User: The target is a heavy metal-associated domain protein from Eubacteriales, possibly just one domain of it, and my binder is an antibody Fv.

Target: MKKIIKIDGMGCQHCVNRITEALSAIDGVEVLEVSLEDKSATVDVEESITDEILMEAIDEEGFEPIECFLA

Starting design: VH: QVQLQESGPGLVAPSQSLSITCTVSGFLLAPAQINWVRQPPGKGLEWLGMIRLKDKTGYNSALKSRLSISKDNSKSQVFLKMNSLHTDDTARYYCARAEGHYLLYWGQGTTVTVSS VL: DIVLTQSPASLSASVGETVTITCRASGNVNGDLAWYQQKQGKSPQLLVYYASYLADGVPSRFSGSGSGTQYSLKINSLQPDDFGSYYCQHYYITPFTFGGGTKLEIK

Structure prediction before any mutation:
């Protein structure tokens, strides 16, 4: 299923790369896009992947997960 | 615009506790990472600790037993508490918002003097 | 804890000169290193993050470099506005320690 995570504190392309790597490292998560313009990441996830798992991965990298919702 | 403002007691006696409030605006506090940094007069910067999503904290190893960082998301406030003060705790205390763990937005700081 | 050793502790230089400040880590920080500038009486300001990327609004005469345990900040063509103190900080693993600082004075 496809989810969108809104992210604050993502100010540059290097920040995009760090977030992409962190999300891609989660088994069952495929990163479709991380957008500076939209301040968001779009992922395709297996049903076992909770919003909390996604938001915590972003937080561990030092960025601010605002909300997570179905696309 | 992102703003952080520290407010503290100014003067505190040794052996007492220090409490400093960081009031933030221009961003949501709950998911943010807020760090505390101090600077003794004429000396360098010292990282004290941080608070982030779900009140997760990290502390300076040497000060850990005396430090507590907490927040009230509904008031957009972060709190630093330090117990058992010594004159060496005299410093300017800053709060700062991180992005990617590096400190992009700083408050102007508040000076705390520990003296009898 | 990872300790950051900055060198030199203080430095005098003339306008137009190029200076380099170093930051040595006691363990690998994997490029998770920032540089801050602090002018007298002011809060620190971010100059460089991820070892080599300039923060917004920072002049291109500033550059950061390094990897592993060895990092440096280079300031080309010093301006009067550049004097003050400089600090490195790592954010690889908590505690996110600072270096001891470098005071840059204009001759």
């Amino acid at each position: 299923m496809k989810k969108i995570i809104k992210i604050d504190g993502m100010g540059c392309q290097h920040c995009v790369n760090r977030i992409t790597e962190a999300l891609s490292a989660i088994d069952g998560v495929e990163v479709l896009e991380v957008s500076l313009e939209d301040k968001s990441a779009t992922v395709d996830v297996e049903e076992s992947i909770t919003d909390e798992i996604l938001m915590e991965a972003i937080d561990e990298e030092g960025f601010e997960p605002i909300e997570c919702f179905l696309a | 615009q992102v703003q952080l403002q520290e407010s503290g007691p100014g003067l505190v006696a040794p052996s007492q506790s220090l409490s400093i409030t960081c009031t933030v605006s221009g961003f949501l506090l709950a998911p943010a990472q807020i760090n505390w940094v101090r600077q003794p007069p004429g000396k360098g910067l010292e990282w004290l600790g941080m608070i982030r999503l779900k009140d997760k904290t990290g502390y300076n190893s040497a000060l850990k037993s005396r430090l507590s960082i907490s927040k009230d998301n509904s008031k957009s406030q972060v709190f630093l508490k330090m117990n058992s003060l010594h004159t060496d705790d005299t410093a300017r205390y800053y709060c700062a918002r991180a992005e990617g763990h590096y400190l992009l937005y700083w408050g102007q700081g508040t000076t705390v003097t520990v003296s009898s | 804890d990872i300790v950051l050793t900055q060198s030199p502790a203080s430095l005098s230089a003339s306008v137009g000169e190029t200076v380099t400040i170093t930051c040595r880590a006691s363990g690998n920080v994997n490029g998770d290193l920032a540089w801050y500038q602090q002018k007298q009486g002011k809060s620190p300001q971010l100059l460089v993050y991820y070892a080599s990327y300039l923060a917004d609004g920072v002049p291109s005469r500033f550059s950061g470099s390094g990897s592993g345990t060895q990092y440096s900040l280079k300031i080309n063509s010093l301006q009067p506005d550049d004097f003050g103190s400089y600090y490195c900080q790592h954010y690889y693993i908590t505690p996110f320690t600072f270096g001891g600082g470098t005071k840059l004075e204009i001759k």

What is the site like?

Advisor: It is largely acidic. The target presents E52, E56, D59, E60 and E61 on a helical stretch, and D8 and E64 on strands. M55, P65 and I66 offer nonpolar surface, while another helix carries H14, C15 and R18. Numbering runs sequentially along each chain, not by an antibody scheme. All structures and binding outcomes here are computed predictions, not assay measurements.

User: What does VL Y53->F in CDR-L2 do?

Advisor: Predicted affinity is about the same, so the starting design remains the baseline, the best so far on which each variant is built. Either ring rests against target H14, which suggests that the tyrosine hydroxyl adds little.

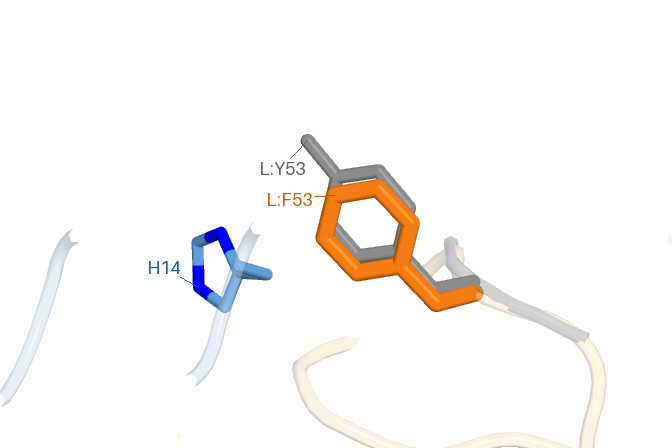
VL Y53->F beside target H14, with the old side chain gray, the new one orange and the target residue blue. Here and below, any dashes link polar atoms that lie close in one sampled model; the discussion ignores those that don't recur across predictions.

User: And VL D32->N/VL Y53->F?

Advisor: This variant ranks worse and is dropped. VL D32, in CDR-L1, forms a salt bridge with target R18 in the baseline, whereas the variant cannot be placed reliably. Since the phenylalanine swap alone is neutral, losing the aspartate's charge is the likely cause.

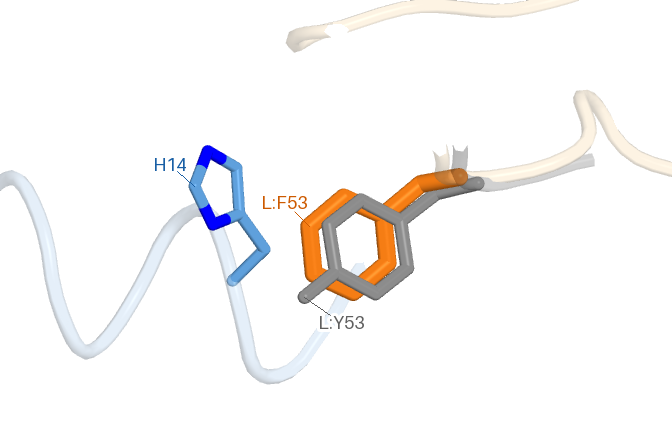
The VL Y53->F swap of this pair, with target H14.

User: What about VH R52->K/VL Y53->R?

Advisor: Predicted affinity falls sharply. VH R52, in CDR-H2, lies against target D59 and forms salt bridges with D59 and E60. Lysine keeps the charge but lacks arginine's broad hydrogen-bonding head, and the VL swap removes the ring beside target H14. The variant's pose is uncertain, and either change could be responsible.

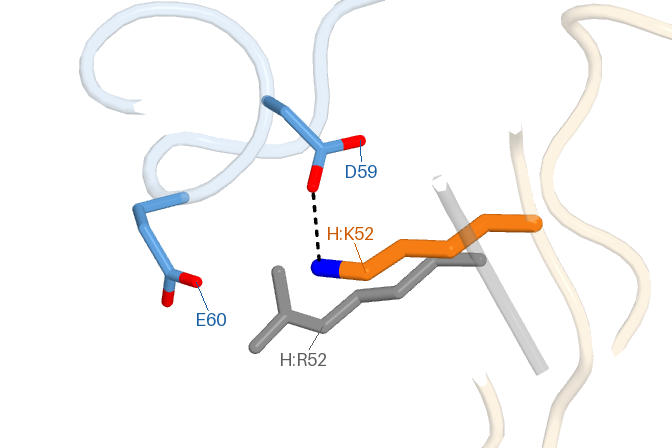
VH R52->K with target D59 and E60.

User: How does VH Y102->S/VL D32->Q fare?

Advisor: It is predicted to impair binding. VH Y102, in CDR-H3, only grazes target C15, and serine makes no lasting contact. Glutamine at VL 32 gives up the salt bridge to target R18 and finds no replacement. That fits a need for negative charge there, though the swaps are not separated.

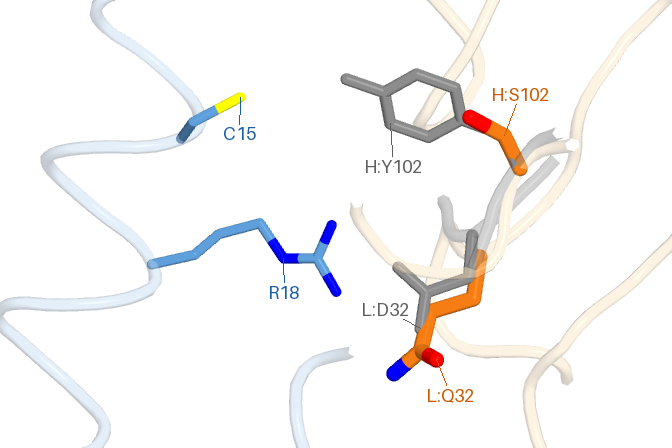
VL D32->Q/VH Y102->S with target C15 and R18.

User: What happens with VH A30->S/VH A98->S?

Advisor: It ranks better and becomes the baseline. VH 30 has no stable target contact before or after, and VH 98 still just brushes target G62 and E64. Elsewhere, VH Q33 gains hydrogen bonds to the side chain and backbone of target D59 and settles against G62, while VH A32 loses its packing with target E64. The serines may act indirectly by adjusting CDR-H1 and CDR-H3, but neither can be credited alone.

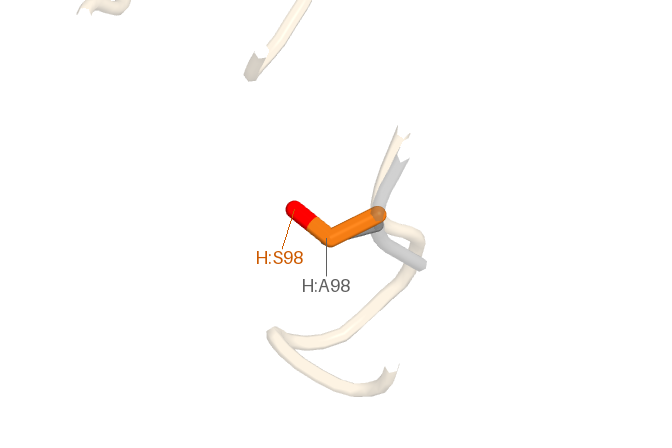
VH A98->S, with no target residue near enough to draw.

User: And VH L28->V/VH R97->Q?

Advisor: Predicted affinity falls. In CDR-H1, the shorter valine loses leucine's contact with target I66. In CDR-H3, glutamine offers a hydrogen bond to target E64 in place of arginine's salt bridges to D8 and E64. VH E99 also ends up near target E64, probably causing repulsion, and VL Y49 loses its contact with target C12.

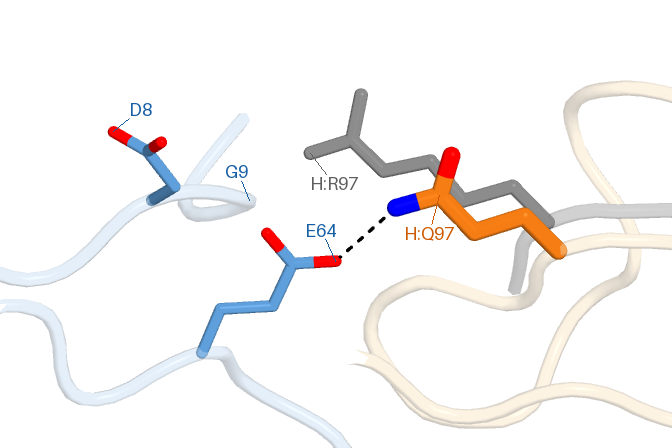
VH R97->Q with target D8, G9 and E64.

User: What does VH P31->R/VL D32->Q give?

Advisor: It ranks far worse, with no dependable pose. In the baseline, VH P31 of CDR-H1 nestles against target E64, P65 and I66, and VL D32 pairs with target R18. The drop exceeds that of the other variant carrying VL Q32, hinting that replacing the compact proline has its own cost.

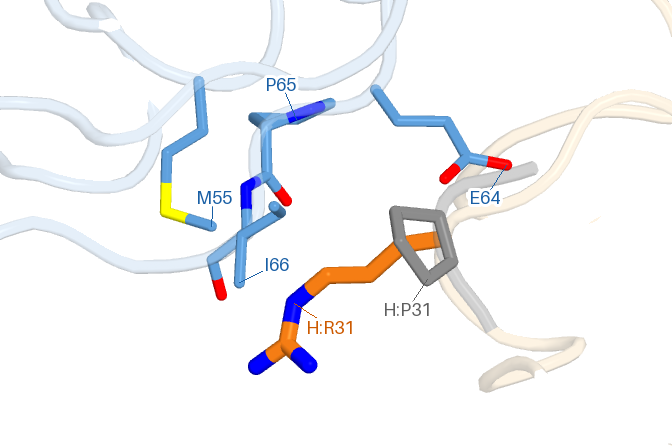
VH P31->R with target M55, E64, P65 and I66.

User: How about VH R52->I/VH L53->V?

Advisor: This is predicted to impair binding severely. Both original CDR-H2 residues lean on target D59, and the arginine also pairs with the charges of D59 and E60. Short, branched hydrocarbons cannot supply that pairing, a plausible explanation, although the variant's placement is too uncertain to read new contacts.

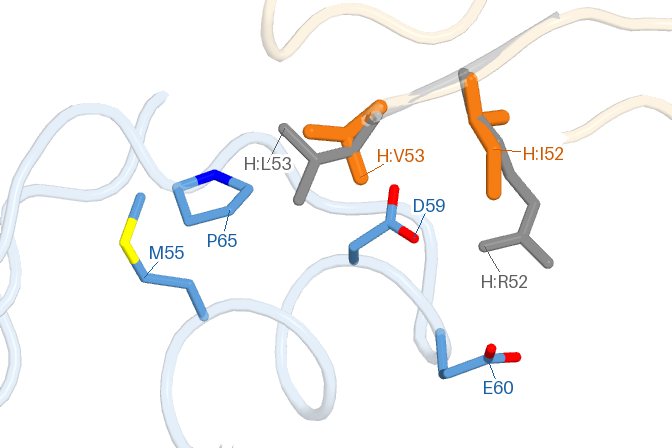
VH R52->I/VH L53->V laid onto the baseline's pose, with target M55, D59, E60 and P65.

User: And VH R97->M/VH Y102->W?

Advisor: Predicted affinity falls steeply, and no trustworthy pose emerges. Methionine is long but uncharged, so it cannot reproduce the salt bridges from VH R97 to target D8 and E64. Tryptophan adds bulk where tyrosine only skims target C15. Lost charge, crowding or both may be at work.

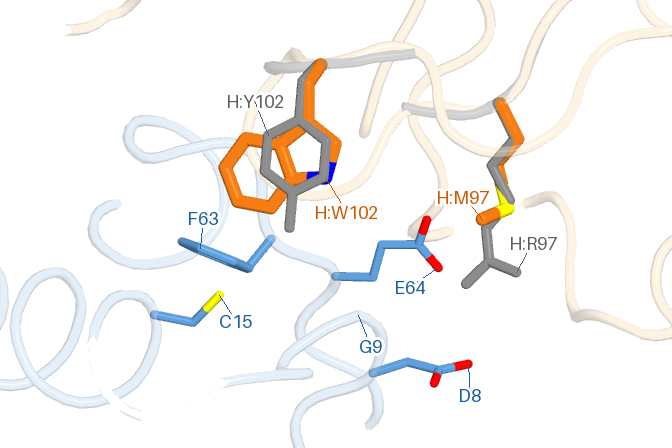
VH R97->M/VH Y102->W overlaid on the baseline's pose, with target D8, G9, C15, F63 and E64.

User: What comes of VH R52->W/VH S98->D?

Advisor: It ranks far worse and cannot be positioned with confidence. Tryptophan removes the positive charge facing target D59 and E60, while aspartate adds a negative one near target G62 and E64. Both swaps make the binder more negative, which probably suits this acidic surface poorly.

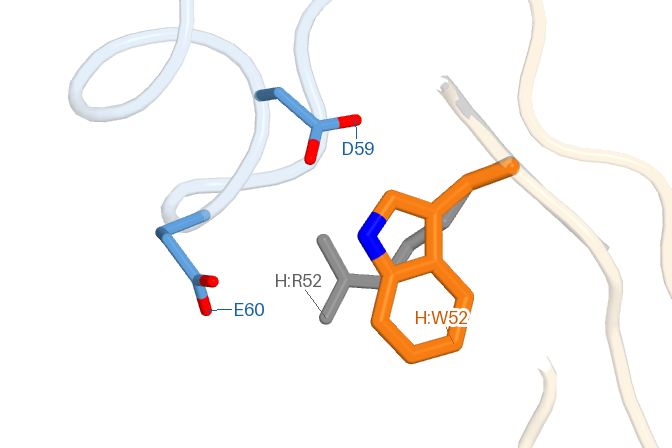
VH R52->W laid onto the baseline's pose, with target D59 and E60.

User: What about VH K54->L/VL I93->N?

Advisor: Predicted affinity rises, and both swaps join the baseline. VH K54, in CDR-H2, gives up a salt bridge to target E52, and leucine makes no persistent contact. VL 93, in CDR-L3, has none as either residue. The contacts do not explain the gain, but that salt bridge appears dispensable.

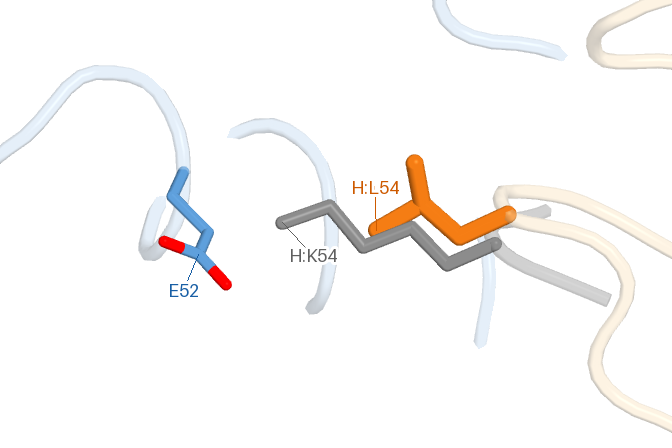
VH K54->L with target E52.

User: How does VH R52->S/VL Y53->V do?

Advisor: It ranks worse and is set aside. Serine hydrogen-bonds to target D59 but loses arginine's salt bridges to D59 and E60, while valine still touches target H14. Packing is gained between VH P31 and target I66, VH A32 and target E64, and VH L53 and target M55. That apparently fails to offset the losses, of which the charge seems the most important.

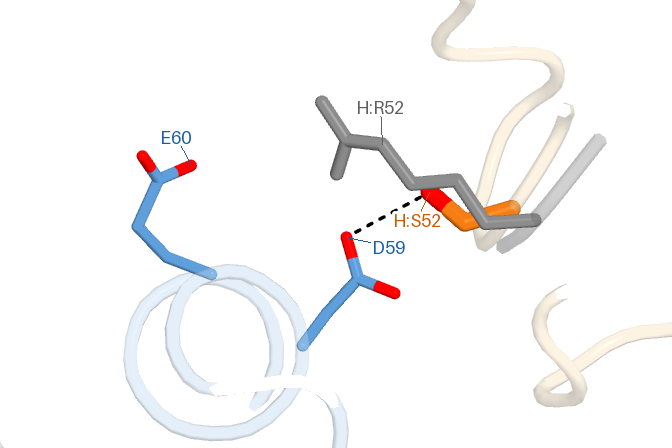
VH R52->S with target D59 and E60.

User: And VL N30->D in CDR-L1?

Advisor: Predicted binding is essentially unchanged, so the baseline keeps asparagine. Neither residue engages the target steadily, which may be why the added charge matters little. VH L53 picks up a contact with target M55, without evident benefit.

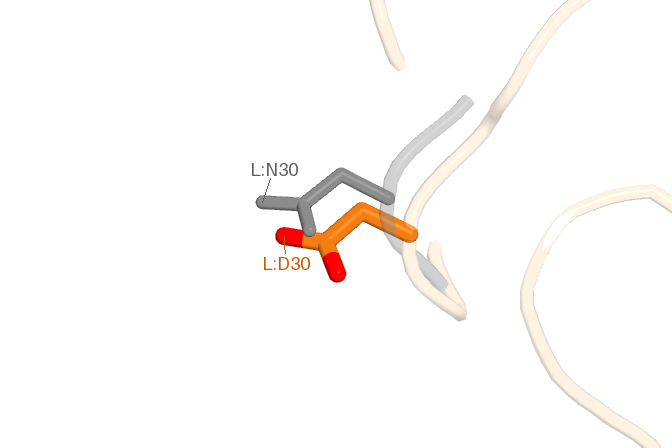
VL N30->D, with no target residue close enough to show.

User: What does VH P31->K do?

Advisor: Predicted affinity falls a long way. Lysine touches target I66 instead of sitting against E64 and P65 as proline does. VH R52 and VH K56 gain salt bridges to target E56 but lose those to E60 and D59 respectively, and VH H101 loses a hydrogen bond to the target G62 backbone. Proline's rigid ring seems to keep the interface aligned, which would also fit the arginine variant.

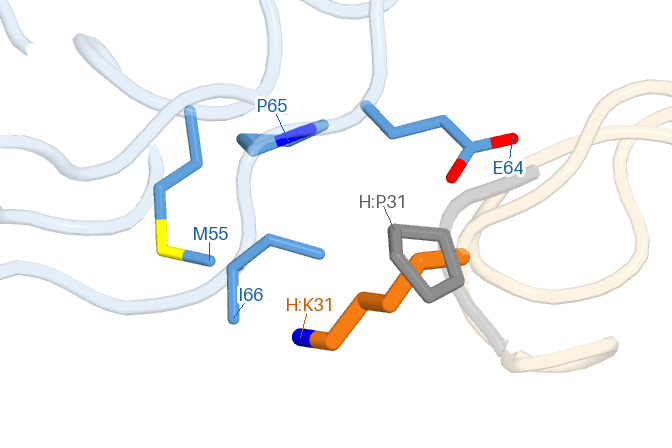
VH P31->K with target M55, E64, P65 and I66.

User: And VL D32->I?

Advisor: It is predicted to impair binding greatly. The salt bridge to target R18 disappears, and isoleucine finds no stable partner. VL Y50 gains a hydrogen bond to that arginine, apparently a poor substitute. This swap isolates the position and, with the asparagine and glutamine variants, points to the value of the carboxylate.

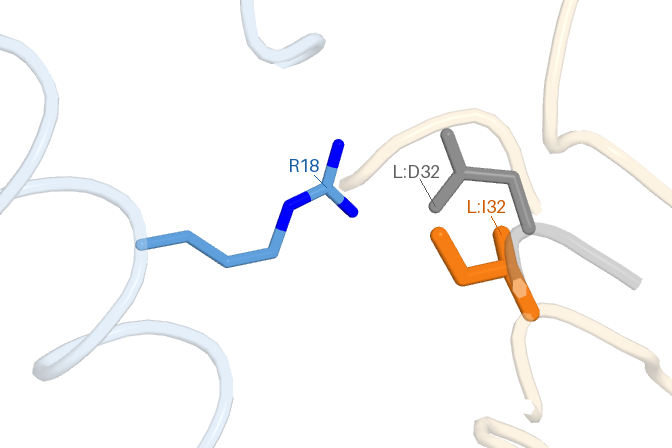
VL D32->I with target R18.

User: What happens with VH L28->Y/VH K56->P?

Advisor: The variant ranks far worse, and its pose is unresolved. In the baseline, VH L28 touches target I66 and VH K56 forms a salt bridge with target D59. Proline removes that charge and may distort CDR-H2, while tyrosine may be too bulky for leucine's place. Their effects cannot be told apart.

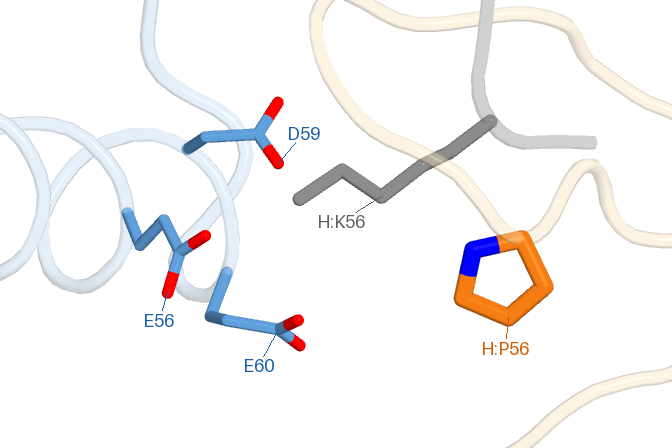
VH K56->P overlaid on the baseline's pose, with target E56, D59 and E60.

User: How about VH A32->N/VH K56->N?

Advisor: Predicted affinity falls heavily, with no reliable placement. VH A32 makes only glancing contact with target E64, and a larger residue might not fit there. Asparagine at VH 56 cannot form the salt bridge to target D59. Both variants lacking this lysine suggest that it matters, but each carries another swap.

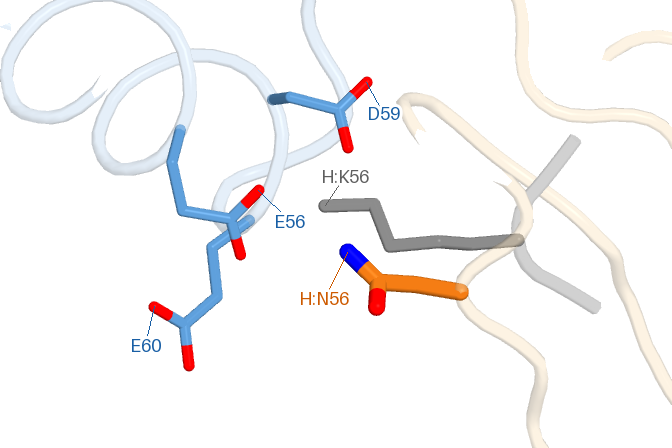
VH K56->N with target E56, D59 and E60.

User: And VH L53->W?

Advisor: It is predicted to improve binding and becomes the baseline. Leucine rests against target D59 alone, whereas tryptophan spreads across M55, E56, D59 and P65. VH K56 also regains a salt bridge to target E60. The broad indole probably helps by covering nonpolar surface on the methionine, the proline and the stems of the acidic side chains.

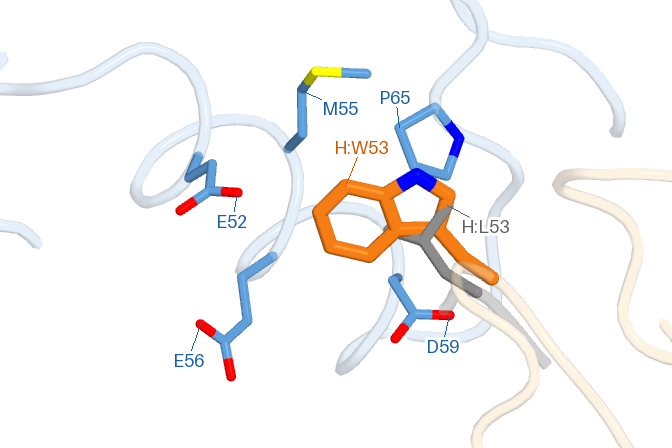
VH L53->W with target E52, M55, E56, D59 and P65.

User: Which design is best overall?

Advisor: The one carrying VH A30->S/VH L53->W/VH K54->L/VH A98->S/VL I93->N. It ranks far better than the start, and its interface is predicted with confidence.

Final design: VH: QVQLQESGPGLVAPSQSLSITCTVSGFLLSPAQINWVRQPPGKGLEWLGMIRWLDKTGYNSALKSRLSISKDNSKSQVFLKMNSLHTDDTARYYCARSEGHYLLYWGQGTTVTVSS VL: DIVLTQSPASLSASVGETVTITCRASGNVNGDLAWYQQKQGKSPQLLVYYASYLADGVPSRFSGSGSGTQYSLKINSLQPDDFGSYYCQHYYNTPFTFGGGTKLEIK

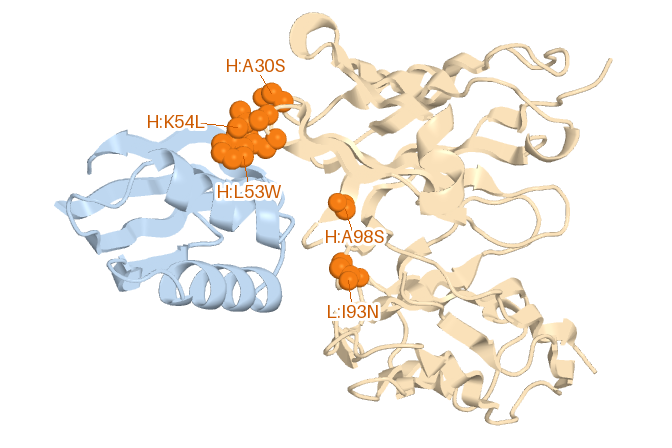
The whole final complex, with the target pale blue, the binder pale orange and side chains that differ from the start as orange spheres.

User: What does this target want from a binder?

Advisor: The predictions favor complementary charges in particular places: VH R52 and VH K56 facing target D59 and E60, VH R97 facing target D8 and E64, and VL D32 facing target R18. The evidence is most direct for the aspartate, since those basic residues change only in paired swaps.

For packing, they favor a compact proline at VH 31 against target E64 and P65, and a broad aromatic at VH 53 reaching target M55 and P65. VL Y49, Y50 and Y53 cover the patch around target H14, with phenylalanine tolerated at VL 53. VH Q33, G100 and H101 hydrogen-bond to the target backbone between D59 and G62, although no swap tests them.

The predictions argue against neutralizing the central salt bridges, and against putting a long basic side chain at VH 31 merely because the target is acidic. Positive charge appears useful only where it fits the geometry, and the VH K54 bridge to target E52 can be given up.